Tuning a nanobody against a Citricoccus SIP domain

The target was a SIP domain-containing protein from Citricoccus, possibly just one domain of the full protein.

Target sequence: MSGASHFLFVGDHRDVELIARILATLPDTSYGQVFIEVPSDQCIVPIAAPQGMTVHWLLNSPQDAPAAPGDRALQALNAWAVEWMADHLTGHDLPYLMWVGCHGNLGVSERCRDLSAVNGELHLHHPHFH

Starting nanobody: EVQLVESGGGLVQPGGSLRLSCAASGFTVSFSYVAWFRQAPGKEREGVSGIIALLGDTYYADSVKGRFTISSDNAKNTVYLQMNSLRPEDTAVYYCARGYIPREVTLEPEEFDYWGKGTLVTVSS

Predicted starting complex, target first:
Amino acid sequence: MSGASHFLFVGDHRDVELIARILATLPDTSYGQVFIEVPSDQCIVPIAAPQGMTVHWLLNSPQDAPAAPGDRALQALNAWAVEWMADHLTGHDLPYLMWVGCHGNLGVSERCRDLSAVNGELHLHHPHFH
Amino acid sequence: EVQLVESGGGLVQPGGSLRLSCAASGFTVSFSYVAWFRQAPGKEREGVSGIIALLGDTYYADSVKGRFTISSDNAKNTVYLQMNSLRPEDTAVYYCARGYIPREVTLEPEEFDYWGKGTLVTVSS
């Protein structure tokens, strides 16, 4: 894994198994953020990750749309982008890989397209399952 | 620039073997979902096999299971398709394609955003 150090993962409860599998392959020098939206605290599970990777569990509310979760994850992605895509940061501060799930949430998909359009150096992976 | 270059196609007799190569540049094979597709004359492009090298996961269409093996050499940024026990119905142009690592794996063409030009495999007496 050449040159990789900064990672971003964003997902919902359906993405946890894949995110955990990817985190288990990362070098110990990896750092970054993991945001996982879940419908309740009973869905929170231990995830093995490099010391520099912080896992954030986002609890959605009863009003959220369970068929297309991801609104809390979108809020986290937007807040992350304010911090990490500010004009004063250089390109090497950006993640080597951004993996964003939340399949079916149109807001998440739109945000991913916008981020990719603004910075062509992003390695943003957002599977498009419609 | 993302590029995928297939090689290794040719004419082979039924029962024979070929190894196809997909040399990738502009992206890292191990952080991608890479697949082989094929298209016979007059037919739709169909998924053959896929690999997620980072996870060690491989996938095969039922028609090729037990005969074809997908693998990668991450140091060479290259994916291979070993094709054994070839049949006339395997005759097609074979394409390499790249997509994102999915939560649920499919071999549908819509899941892939970059494609090679293809390499022709002809299985005939």

The starting design used all three binding loops. In CDR1, Thr28 hydrogen-bonded to the target's Tyr96, and Phe31 rested against its Met1, Phe7, Tyr96 and Leu97. In CDR2, Leu54 and Leu55 lay along a target helix, where Asp57 formed a salt bridge with the target's Arg21. From CDR3, Tyr100 met the target's His125 and His126, Ile101 met its Leu18 and Trp99, and Arg103 paired with its Asp15.

Residues are numbered sequentially along each chain, not by an antibody scheme. Every structure here was predicted, and every verdict on binding was computed from those models rather than measured.

1. The first step was I101M in CDR3, where isoleucine touched the target's Leu18 and made a backbone hydrogen bond to its Trp99. The mutation was predicted to impair binding severely. The nanobody no longer had a reliable placement on the target. Methionine is also hydrophobic, so the site may depend on isoleucine's compact, branched shape.

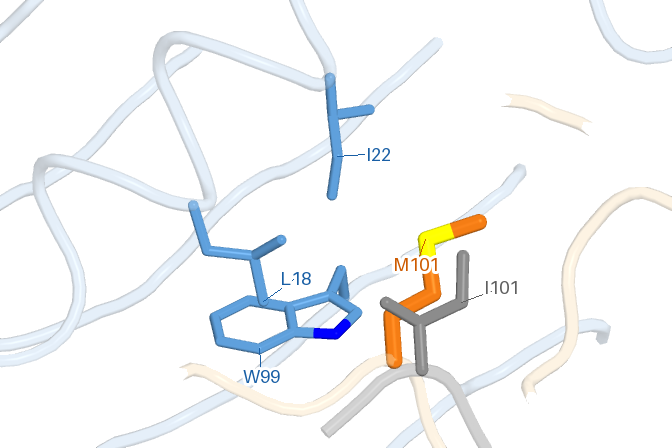
I101M, with the old side chain in gray, the new one in orange, and target residues Leu18, Ile22 and Trp99 in blue. These views use one predicted model apiece and draw its polar contacts as dashes; a bond that most other predictions lack is treated as absent in the text.

2. F31Y and L54I changed the CDR1 ring beside the target's Phe7 and Leu97 and the CDR2 leucine on its Ile22 and Thr25. Together they were predicted to improve binding, giving a new best design so far. The nanobody shifted: Tyr31 kept the target's Phe7 and Leu97, Ile54 touched its Thr25 and added a backbone hydrogen bond there, and Ile101 reached its Ile22. A better seat on the helix may explain the gain, though neither mutation was tested alone.

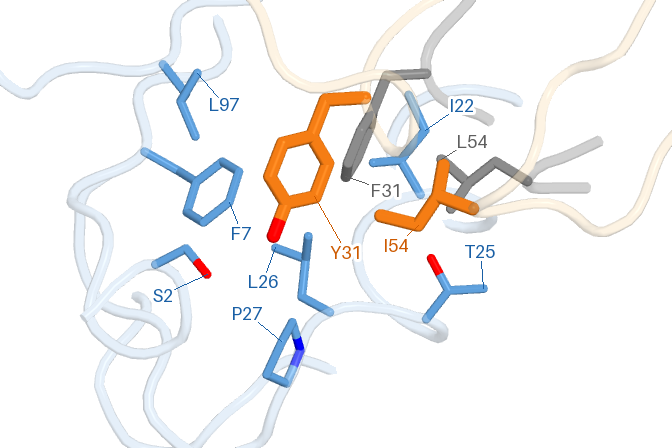
F31Y and L54I beside target residues Phe7, Ile22, Thr25 and Leu97.

3. Next came F27L, Y31L, R98K and I101Y. The binder's Phe27 and Arg98 had no consistent partners, while Tyr31 lay on the target's Phe7 and Leu97, and Ile101 engaged its Leu18, Ile22 and Trp99. This variant was expected to be a much weaker binder, and its position on the target was uncertain. A bulky ring at 101 is a plausible culprit given step 1, but the other mutations could have contributed.

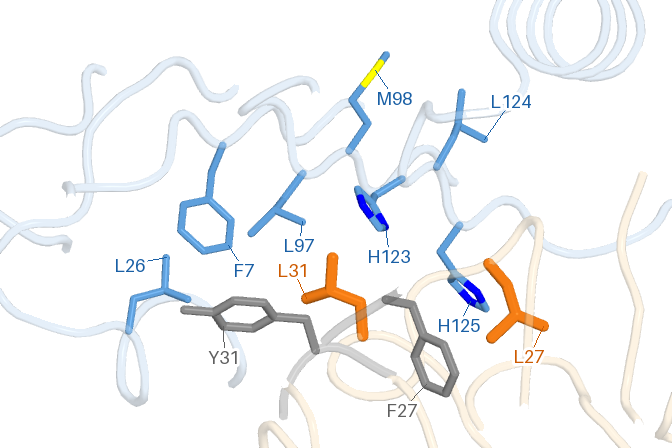
Y31L and F27L with target residues Phe7, Leu97 and His123.

4. Y31F and I54L restored two starting residues, while Y100F and R103K altered CDR3. Tyr100 had been lying along the target's His123 to His125, and Arg103 pairing with its Asp15. The set was predicted to diminish binding sharply, and no convincing complex emerged. Since the starting design docked with Phe31 and Leu54, suspicion falls on the CDR3 mutations, conservative as they look.

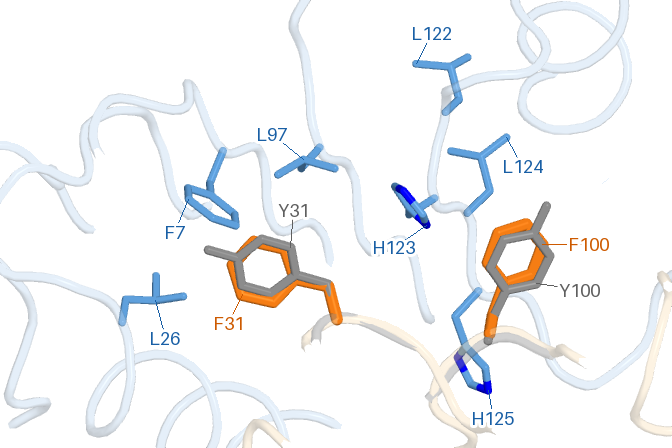
Y31F and Y100F, overlaid on the earlier design's pose, near target residues Phe7, Leu97 and His125.

5. T28W replaced a CDR1 threonine that by now only grazed the target's His123. It was predicted to boost binding and was carried forward. Trp28 spread across the target's Gly3, Ala4, Leu97 and His123, and as the nanobody shifted, Tyr31 gained a backbone hydrogen bond to the target's His125. The broad indole ring probably covered surface that threonine could not reach.

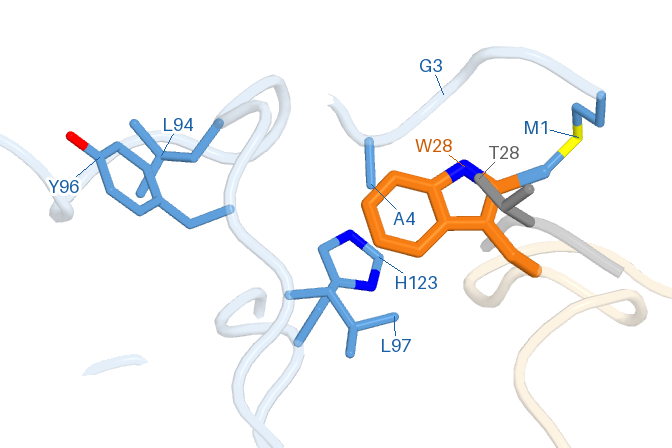
T28W among target residues Gly3, Ala4, Leu97 and His123.

6. W28M exchanged that ring, with its contacts to the target's Gly3, Ala4, Leu97 and His123, for a flexible chain. The swap was expected to hurt. Met28 retained only the target's His123, suggesting that a slim hydrophobic chain could not stand in for a wide, flat one.

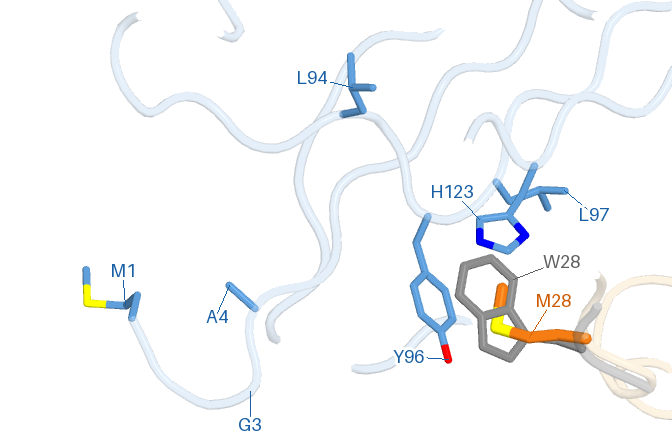
W28M with target residues Gly3, Ala4, Leu97 and His123.

7. W28T and Y31L removed both CDR1 rings that touched the target's Leu97. A far weaker binder was predicted. In a shifted pose, Thr28 only brushed the target's Tyr96, Leu31 touched its Tyr96 and Leu97 but not Phe7, and Ile54 stopped packing against its Thr25. Undoing step 5 likely explains part of the loss, and the smaller residue at 31 may have added to it.

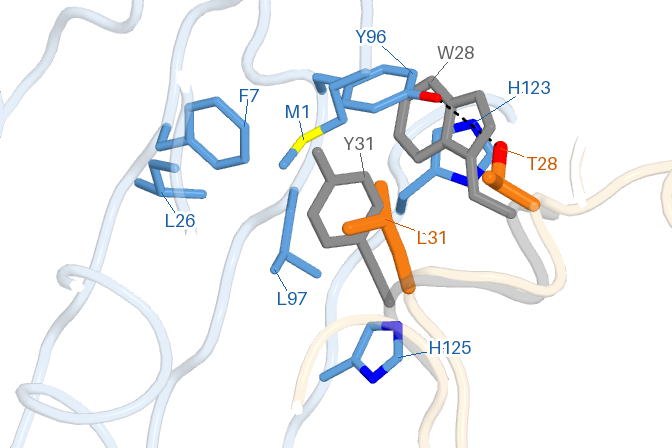
Y31L and W28T near target residues Phe7, Tyr96, Leu97 and His123.

8. P102L changed a CDR3 proline in light contact with the target's Leu18 and Pro127. It was predicted to impair binding greatly. Leu102 settled against the target's Pro127, but Tyr100 lost its own contact with that residue. Proline restricts the backbone, so its value may have lain in shaping the loop for its neighbors.

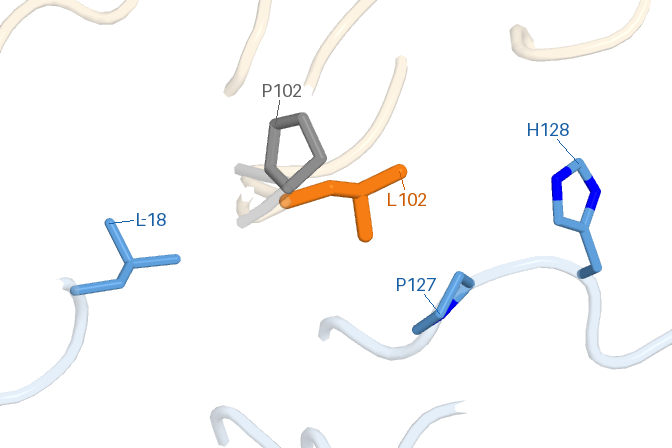
P102L beside target residues Leu18, Pro127 and His128.

9. L55G removed the CDR2 side chain resting on the target's Arg21 and Ile22. This was expected to hurt badly, and the model could not place the nanobody with confidence. Glycine offers no hydrophobic side chain and loosens the backbone, either of which could weaken the hold on the helix.

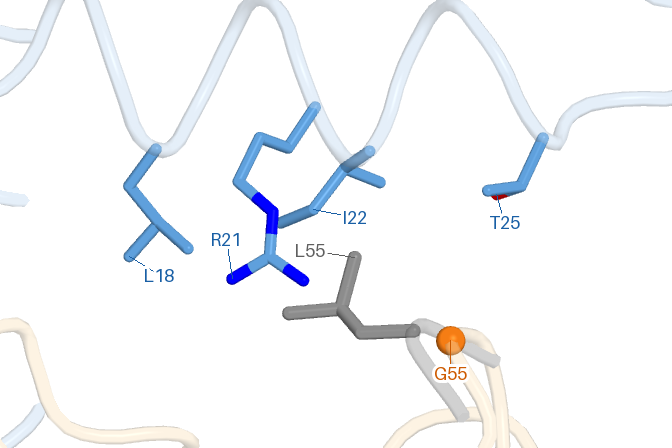
L55G, overlaid on the earlier design's pose, with target residues Arg21 and Ile22.

10. W28S, L55Y, Y100W and P102V spanned all three loops. Trp28 had covered the patch around the target's Leu97, Leu55 its Arg21 and Ile22, and Tyr100 its His125 to Pro127, with the binder's Pro102 making only light contact. The combination was predicted to diminish binding steeply. With no dependable pose, the loss could not be traced to any one mutation.

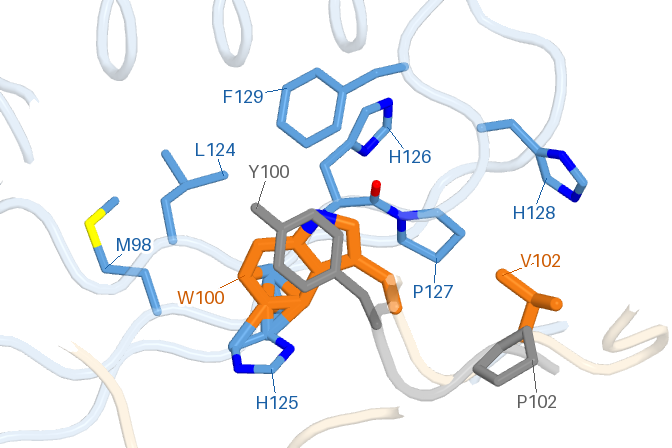
Y100W and P102V along target residues Leu124 to Phe129.

11. G26I, L55I, Y100F and I101L came together. Gly26 skimmed the target's His123, Leu55 and Ile101 shared its Ile22, and Tyr100 lay on its His125 to Pro127. The result was expected to be a far weaker binder, with no settled docking arrangement. The swaps at 55, 100 and 101 roughly preserved size, hinting that finer details mattered, although losing glycine could also have strained CDR1.

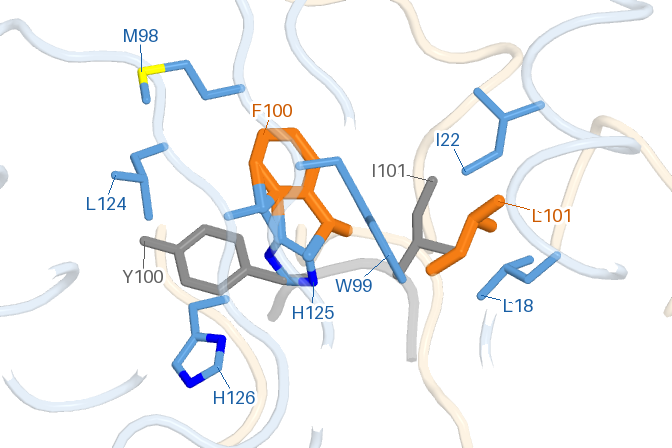
Y100F and I101L with target residues Leu18, Ile22, Trp99 and His125.

12. G26R, L55F, E110S and E111S altered the leucine on the target helix and three peripheral residues, which brushed the target's His123, His130 and His128. Binding was predicted to be heavily impaired, and no trustworthy pose remained. Either the added bulk at 55 or the more positive charge could have been responsible.

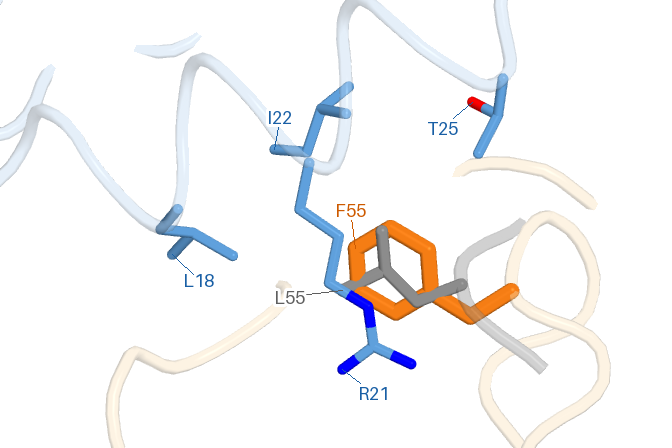
L55F facing target residues Leu18, Arg21, Ile22 and Thr25.

13. R103Q neutralized an arginine that formed a salt bridge with the target's Asp15 but also lay against its like-charged Arg14. The mutation was expected to hurt considerably. Gln103 still hydrogen-bonded to the target's Asp15, but the charge pairing and the packing were gone. These apparently outweighed any repulsion between the arginines.

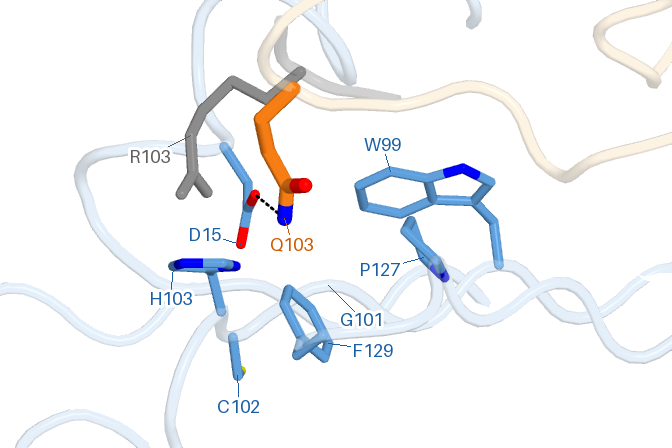
R103Q near target residues Asp15, Trp99 and His103.

14. Of F27L, Y33F, Y100H and F112M, only Y100H changed a substantial contact, that with the target's His125 to Pro127. Phe27 grazed the target's His123, and Tyr33 and Phe112 had no regular partners. The set was predicted to improve binding and became the best design so far. His100 kept the packing and added hydrogen bonds to the backbone of the target's Leu124 and His126, while the other new residues made no lasting contact. Elsewhere, Arg98 hydrogen-bonded to the target's His125, Tyr31 reached its Tyr96 and Ile54 its Ile22, though Trp28 left its Gly3, Ala4 and Leu97. Histidine's ring can both donate and accept hydrogen bonds, an appealing explanation that this step did not isolate.

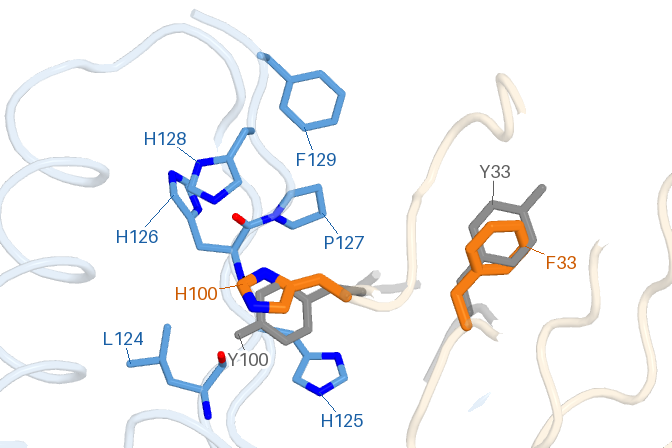
Y100H and Y33F with target residues Leu124 to Phe129.

15. L55F, this time alone, enlarged the side chain on the target's Arg21 and Ile22. It was predicted to diminish binding greatly. Phe55 touched more of the target helix, adding Leu18 and Thr25, and Trp28 returned to the target's N-terminus. However, His100 lost its hydrogen bonds to the target backbone, and Tyr31 lost the target's Tyr96. Extra bulk on one side seems to have disturbed the fit elsewhere.

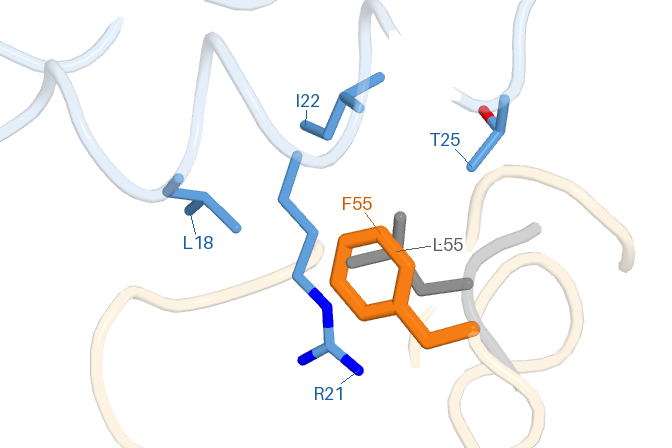
L55F against target residues Leu18, Arg21, Ile22 and Thr25.

The best design overall came from step 14 and was expected to be a much stronger binder than the start, with a confidently modelled interface. It carried F27L, T28W, F31Y, Y33F, L54I, Y100H and F112M.

Final nanobody: EVQLVESGGGLVQPGGSLRLSCAASGLWVSYSFVAWFRQAPGKEREGVSGIIAILGDTYYADSVKGRFTISSDNAKNTVYLQMNSLRPEDTAVYYCARGHIPREVTLEPEEMDYWGKGTLVTVSS

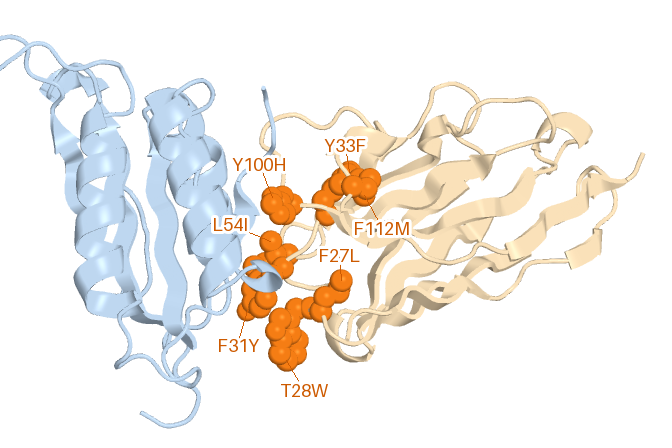
The final complex, with the target in pale blue, the binder in pale orange, and side chains that differ from the start as orange spheres.

For this target, the predictions favor a closely fitted CDR3: histidine at 100 to hydrogen-bond with the target strand around His125, isoleucine at 101 by its Trp99, proline at 102, and arginine at 103 opposite its Asp15. In CDR2, they favor medium-sized aliphatic residues, Ile54 and Leu55, on the target helix, where the unchanged Asp57 paired with the target's Arg21. In CDR1, they favor an aromatic ring at 31 over the target's Phe7 and Leu97. Tryptophan at 28 outperformed threonine and methionine, although its contacts later receded.

The predictions argue against removing or enlarging the binder's Leu55 side chain, neutralizing its Arg103, or replacing its Ile101 or Pro102. They also warn against judging a mutation by its own contacts, since a side chain that touches more of the target can cost interactions elsewhere.